Reshaping a nanobody against a dehydratase

The nanobody covers a surface made mostly of beta strands on 3-hydroxyacyl-ACP dehydratase from an unclassified Flavihumibacter, where hydrophobic and aromatic side chains lie among charged ones. All structures and binding changes here are computed, and none is confirmed by experiment.

Target sequence: MTLLINEQLETILPQRTPFVMIDALVADDPVQTETAFTILPENILIRDGKATPALLIENIAQTAAAGAGYKALQGNGPVLVGFIGAIKNLEIHALPEAGTRLKTITRQVNTVFNVSIVEGYVYQNDQLLASCEMKIFLQEPQS

Starting nanobody: QVQLQESGGGLVQPGGSLRLSCAASGTIKQAYESGWYRQAPGKERELVASIGYADNKTYAESVEGRFTISRDNVKNTLYLQMNSLKPEDTAMYYCRDVFIWSWGQGTQVTVSS

Predicted complex (target, then binder):
């Protein structure tokens, strides 16, 4: 069952329209997170009717951030802000058209201090569209 | 419903070898990323090795050079070849595909003299 949808995502993510690149948090556990996203024709990261690589990258980053935000919410922890620090081994196999519903999985590789290392995978109908390793800097609340 | 079952664990002396297997009991698509995890007593479950759609493989630093992940797409089976085993490799081993949200029973690997 889907955990959070649409505006409910505002409880765990700082992004707002038009910068949101996920529309549902589908599942989350300690080692991975799944989201979904329908690419609307008016999306700001579309070019010539197709998603740009930036849309897919942002979709992965927001999936990892949603997993972290949801875990923080469940544990009554502080809300974290994530920044993309690095992207490695980026592979783009296809750029989907507007109207496509993406399924995205991030898998936790490691956490060192305030840096989360994840692997991200974007699918359309079980076909892999893109993958990468991403370093995400998590900013804790200032005391 | 896809279920994964781990097998091939056992008791082995240091320096020995084991081959773990992970069989799917349902329909599974090879487009997914798969991995082996382990959990030693009192520790958190950790990713040991992963294999991607294009057979891209990654390994934890502690096992690189000693373990090899592979899969047989015809048999729909994931493998972990474990060589030069050390006592610190003692753990319950689990396989998981990224779209499967539950853990199997695991297979115990015990390395002791």
């Amino acid at each position: 069952m889907t955990l959070l949808i649409n505006e409910q995502l505002e409880t765990i993510l700082p992004q707002r329209t038009p910068f949101v690149m996920i529309d549902a948090l589908v599942a989350d556990d300690p080692v991975q997170t799944e989201t979904a996203f329908t690419i609307l024709p008016e999306n700001i990261l579309i070019r010539d009717g197709k998603a740009t690589p930036a849309l897919l990258i942002e979709n992965i980053a927001q999936t990892a951030a949603a997993g972290a935000g949801y875990k923080a919410l469940q544990g009554n922890g502080p809300v974290l802000v994530g920044f993309i620090g690095a992207i490695k081994n980026l592979e783009i196999h296809a750029l989907p058209e507007a109207g496509t519903r993406l399924k995205t999985i991030t898998r936790q590789v490691n956490t060192v201090f305030n840096v989360s290392i994840v692997e991200g995978y974007v699918y359309q109908n079980d076909q892999l569209l893109a993958s990468c390793e991403m370093k995400i800097f998590l900013q804790e609340p200032q005391s | 419903q896809v279920q994964l079952q781990e097998s091939g664990g056992g008791l082995v002396q240091p320096g020995g070898s084991l081959r773990l297997s992970c069989a799917a009991s349902g329909t599974i698509k090879q487009a997914y990323e798969s991995g082996w995890y382990r959990q030693a007593p009192g520790k958190e479950r950790e990713l040991v090795a992963s294999i991607g759609y294009a057979d891209n493989k990654t390994y934890a630093e502690s096992v690189e050079g000693r373990f090899t992940i592979s899969r047989d797409n015809v048999k729909n089976t994931l493998y972990l070849q474990m060589n030069s085993l050390k006592p610190e490799d003692t753990a319950m081993y689990y396989c998981r595909d990224v779209f499967i949200w539950s853990w199997g029973q695991g297979t115990q690997v015990t390395v002791s003299s």

Numbering is sequential along each chain, not an antibody scheme. Each mutant is built on the best design so far, the incumbent. Substituted residues are the nanobody's, and the partners they touch are the target's.

What do K29R, V98Q and W101D do together? In CDR1, K29 forms a salt bridge with target D126. In CDR3, V98 rests against I105 and R107, while W101 covers A27 to D29 and Q32 to E34. The mutant scores far below the incumbent and has no reliable bound pose. An aspartate facing acidic residues, with tryptophan's broad ring gone, is one plausible cause.

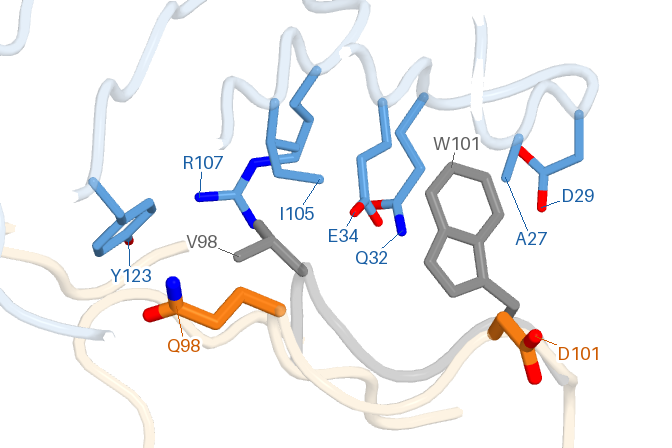
W101D and V98Q on the earlier pose near target D29, E34 and I105, with old side chains gray, new ones orange and target residues blue. Each close-up shows one of several predicted models, with close polar atoms joined by dashes; some don't hold up in repeat predictions, and the text doesn't count them.

How about S50L with V98L? S50, in CDR2, grazes target R107 and E119, and V98 supplements its packing with a backbone hydrogen bond to Q32. This pair comes out behind in the prediction. Its placement is uncertain, so contacts cannot explain why.

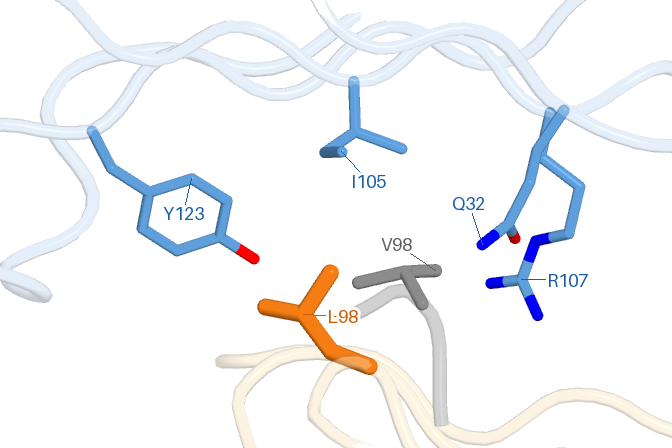
V98L on the earlier pose beside target Q32, I105 and R107.

Where do Y32R and R96E lead? Y32, in CDR1, touches target Y123 and hydrogen-bonds to D126, while R96, in CDR3, pairs with D29. The change is computed to be unfavorable, with no dependable pose. Reversing the charge at 96 may turn attraction into repulsion, though losing the tyrosine could also matter.

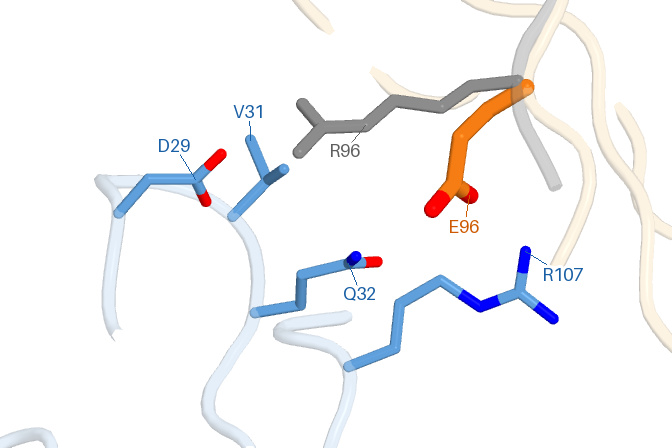
R96E on the earlier pose near target D29, V31 and Q32.

What follows from E33A, V98F and F99R? E33, in CDR1, lies against target Y121, V98 against I105 and R107, and F99 against K103, I105 and Y123. They are predicted to diminish binding greatly, and no clear complex emerges. Arginine may be repelled by K103, or phenylalanine may crowd position 98.

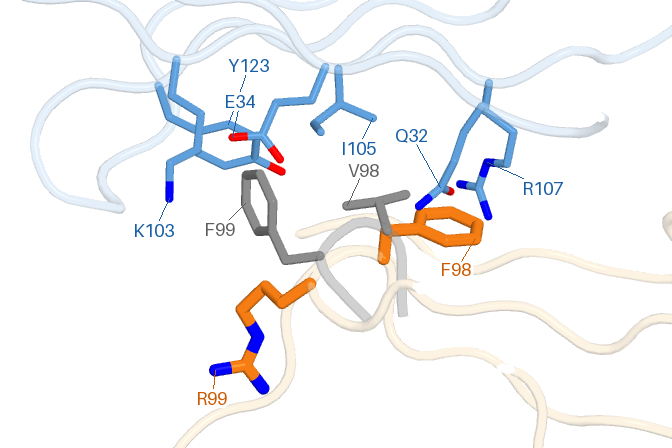
V98F and F99R on the earlier pose by target K103, I105 and Y123.

What if N56R accompanies V98L? N56, in CDR2, hydrogen-bonds to target E91, and V98 meets I105 and R107. This mutant scores above the incumbent and replaces it. R56 finds no lasting partner, while L98 keeps valine's contacts and reaches Y121 and Y123. The longer hydrophobic side chain probably fills the space better, although its effect is not isolated.

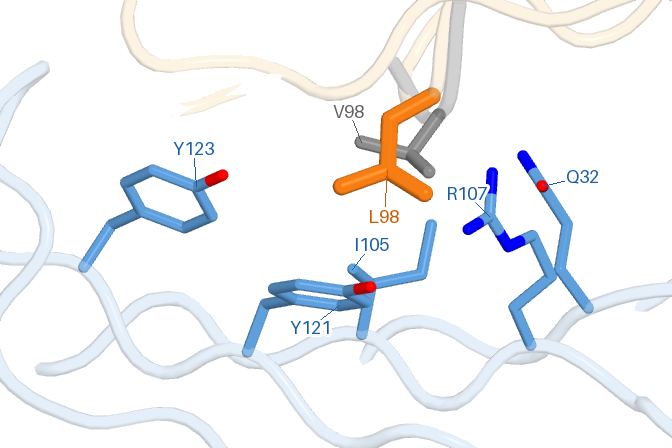
V98L among target I105, R107, Y121 and Y123.

How do A31V, S50D and Y53F fare? The backbone of A31, in CDR1, hydrogen-bonds to target Y123, S50 now bonds to R107, and Y53, in CDR2, leans on H93 and L128. The prediction puts the mutant far behind and cannot place it reliably. Which substitution is responsible remains unclear.

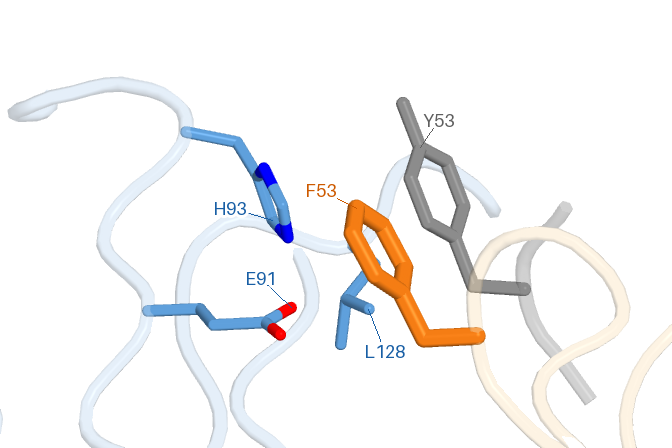
Y53F on the earlier pose near target E91, H93 and L128.

And Y32S, F99K and W101G? Y32 bonds to target D126, F99 covers K103, I105 and Y123, and W101 spans its acidic patch, hydrogen-bonding to E34. The combination is computed to be strongly unfavorable, without a settled pose. Removing these rings together likely sacrifices much buried surface.

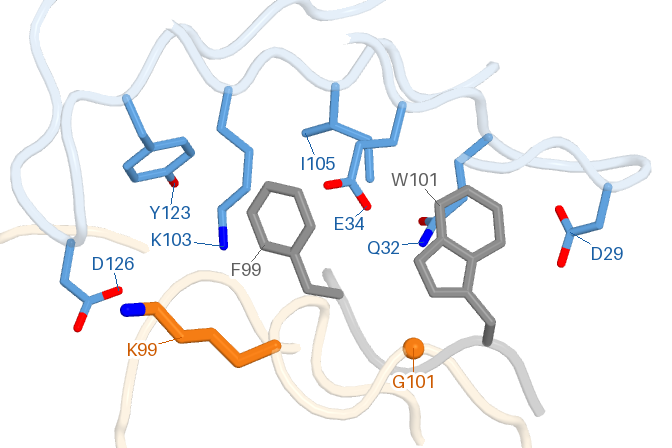
W101G and F99K on the earlier pose by target D29, E34 and K103.

What happens when CDR3 takes L98Q, F99V and I100N? L98 and F99 share target I105 and Y123, while I100 only brushes Q32. The mutant scores below the incumbent. Q98 keeps I105 and hydrogen-bonds to Y123, but V99 merely skims K103, and N100 has no stable contact. The new bond seems not to repay the lost hydrophobic packing.

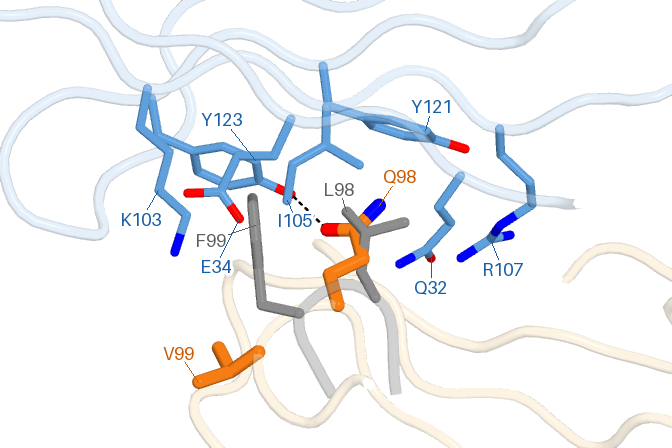
L98Q and F99V near target K103, I105 and Y123.

What about E33V with W101Y? E33 now forms a salt bridge with target R107 besides touching Y121, and W101 lies across Q32 to E34 and A27 to D29. Predicted binding is sharply diminished, and the pose is unresolved. The lost charge pair, the smaller ring or both may be responsible.

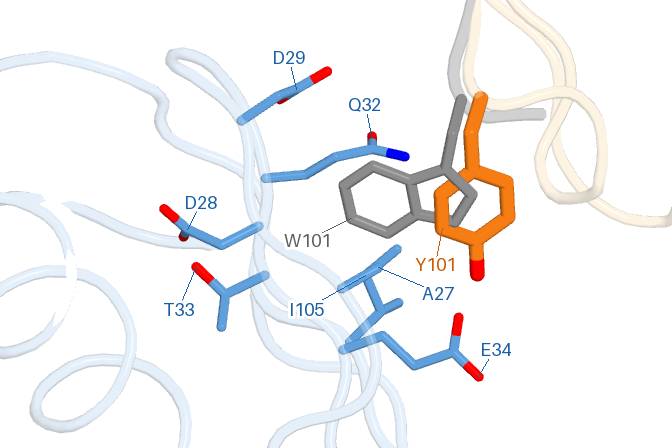
W101Y on the earlier pose beside target A27, D29, Q32 and E34.

How does the design respond to A31S and S50D? A31 bonds through its backbone to target Y123, and S50 bonds to R107. It comes out behind in the prediction. S31 has no steady partner, while D50 gains a salt bridge with R107 and a hydrogen bond to Y121 but sits near E119. That like charge, or the lost backbone bond, may outweigh the gains.

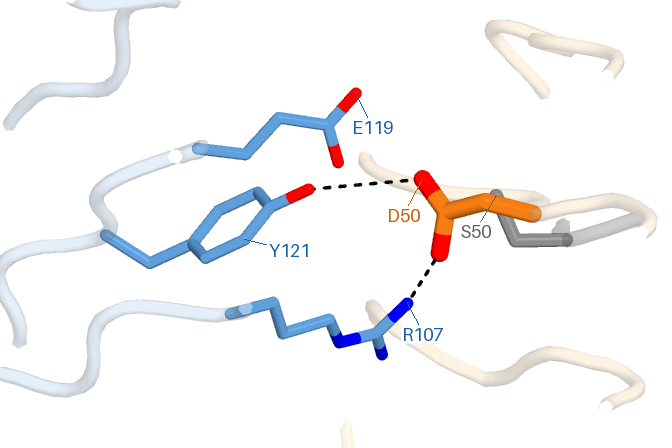
S50D among target R107, E119 and Y121.

What comes of K29R and E33D, which both preserve charge? K29 pairs with target D126, and E33 with R107. The mutant scores far below the incumbent, with no trustworthy pose. Side-chain length and shape may matter here as well as charge.

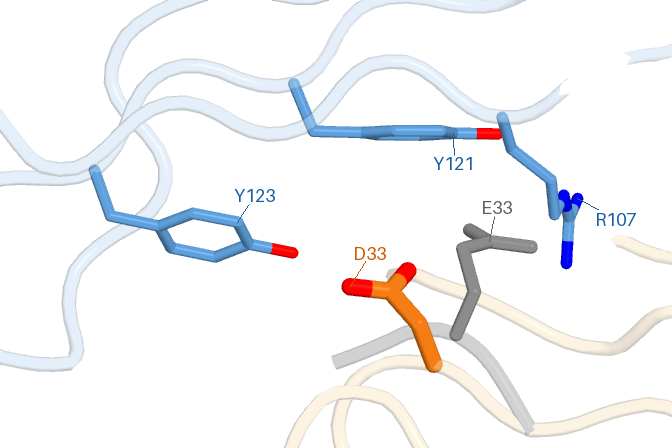
E33D on the earlier pose near target R107, Y121 and Y123.

Where do A31R, Y32S and S50L take the design? The old residues hydrogen-bond to target Y123, D126 and R107, respectively. These substitutions are predicted to boost binding greatly, and all pass into the new incumbent. R31 and S32 make no persistent contacts, while L50 lies against R107 and V109. The backbones of nanobody S34 and I51 gain hydrogen bonds to target R107, and framework L47 meets V109, although nanobody L98 loses its bond to Q32.

The nanobody appears to settle more snugly around target R107. Leucines at 50 and 98 scored below the start when introduced as a pair, so their value probably depends on the residues at 31, 32 or 56.

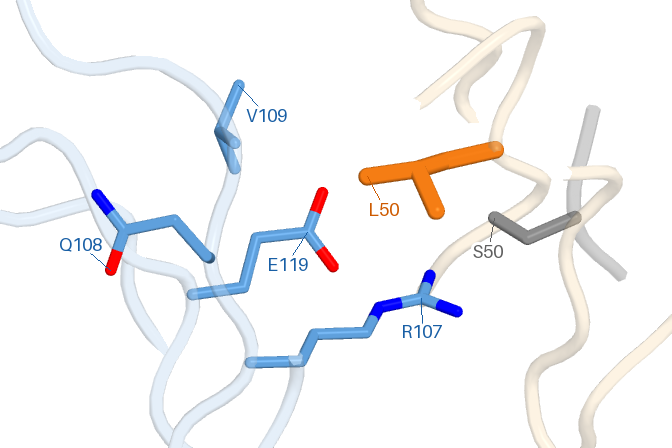
S50L beside target R107, V109 and E119.

What do E33Y and I51N bring? E33 touches target Y121, and the backbone of I51, in CDR2, bonds to R107. They are computed to be highly unfavorable, leaving no convincing pose. Tyrosine may be too bulky, or asparagine may unsettle the backbone that holds R107.

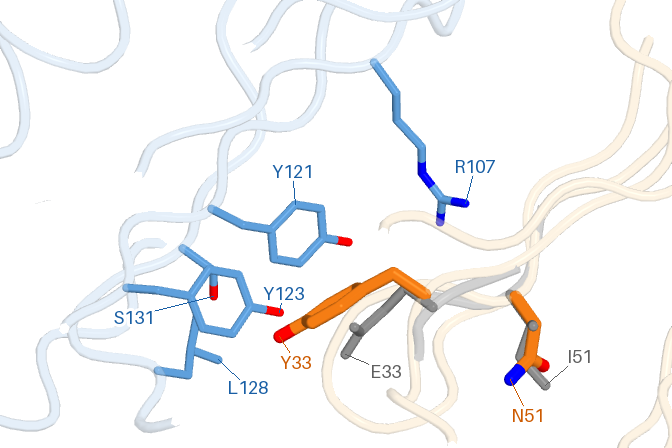
E33Y and I51N on the earlier pose near target R107 and Y121.

How do E33G, F99K and W101G play out? E33 meets target Y121, F99 touches E34, K103, I105 and Y123, and W101 covers its usual patch. The mutant falls far behind in the prediction, and its orientation is uncertain. Glycines would leave gaps and loosen the loops, while lysine would face the like-charged K103.

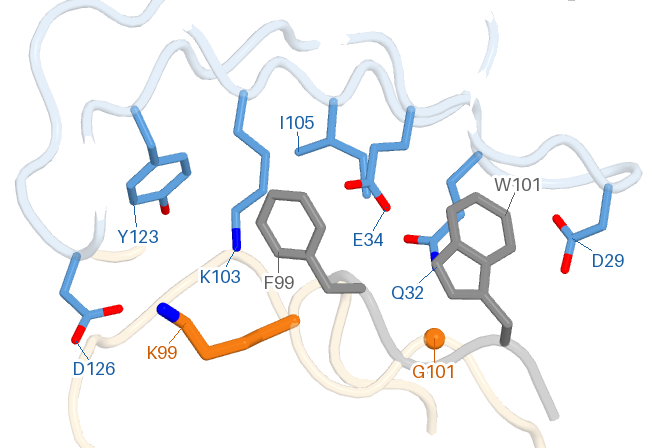
W101G and F99K on the earlier pose near target E34, K103 and I105.

What if Y53D joins I100V? Y53 contacts target E91 and L128 and hydrogen-bonds to H93, while the backbone of I100 bonds to Q32. The mutant comes out ahead in the prediction and becomes the incumbent. D53 retains L128 and the bond to H93 and adds a bond to S131, while V100 keeps the backbone bond. Nanobody E33 gains a bond to target Y123 and W101 reaches I105, though L50 leaves V109. A compact hydrogen-bond acceptor may suit position 53, but the two substitutions are not tested separately.

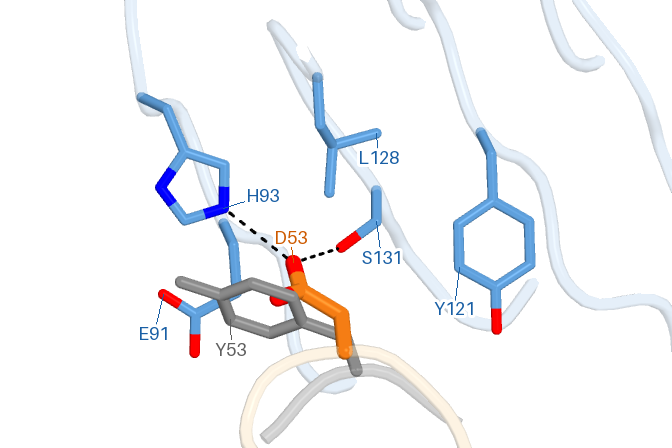
Y53D among target H93, L128 and S131.

The best design overall carries A31R, Y32S, S50L, Y53D, N56R, V98L and I100V. It scores far above the start, and its interface is modelled with confidence.

Final nanobody: QVQLQESGGGLVQPGGSLRLSCAASGTIKQRSESGWYRQAPGKERELVALIGDADRKTYAESVEGRFTISRDNVKNTLYLQMNSLKPEDTAMYYCRDLFVWSWGQGTQVTVSS

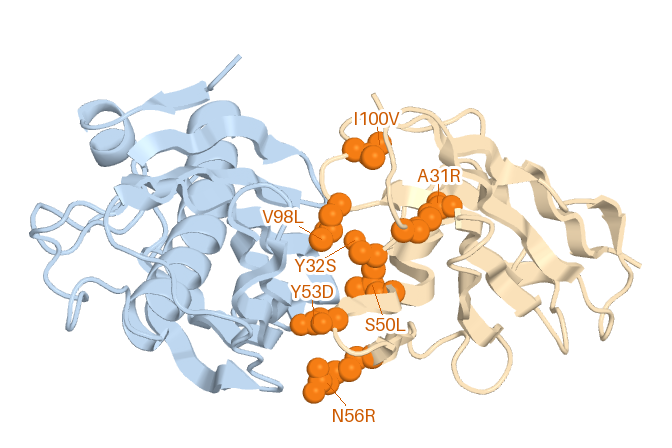
The final complex, with the target pale blue, the nanobody pale orange and side chains differing from the start as orange spheres.

The predictions favor a hydrophobic CDR3: leucine at 98 and phenylalanine at 99 around target I105, and tryptophan at 101 across the patch bearing D29 and E34. They also favor meeting target R107 with leucine at 50 and backbone hydrogen bonds from 34 and 51, in a design that also has R31 and S32. Framework Y37 and W103 cover target V31, and L47 covers V109.

Polar contacts complete the modelled interface. Nanobody K29, R56 and R96 pair with target D126, E91 and D29, respectively, while glutamate at 33 bonds to Y123 and aspartate at 53 to H93 and S131. The predictions disfavor mutants that replace E33, F99 or W101, reverse the charge at 96, put glutamine at 98 or place aspartate at 50 near target E119. Because every mutant combines substitutions, these preferences for individual positions remain inferences.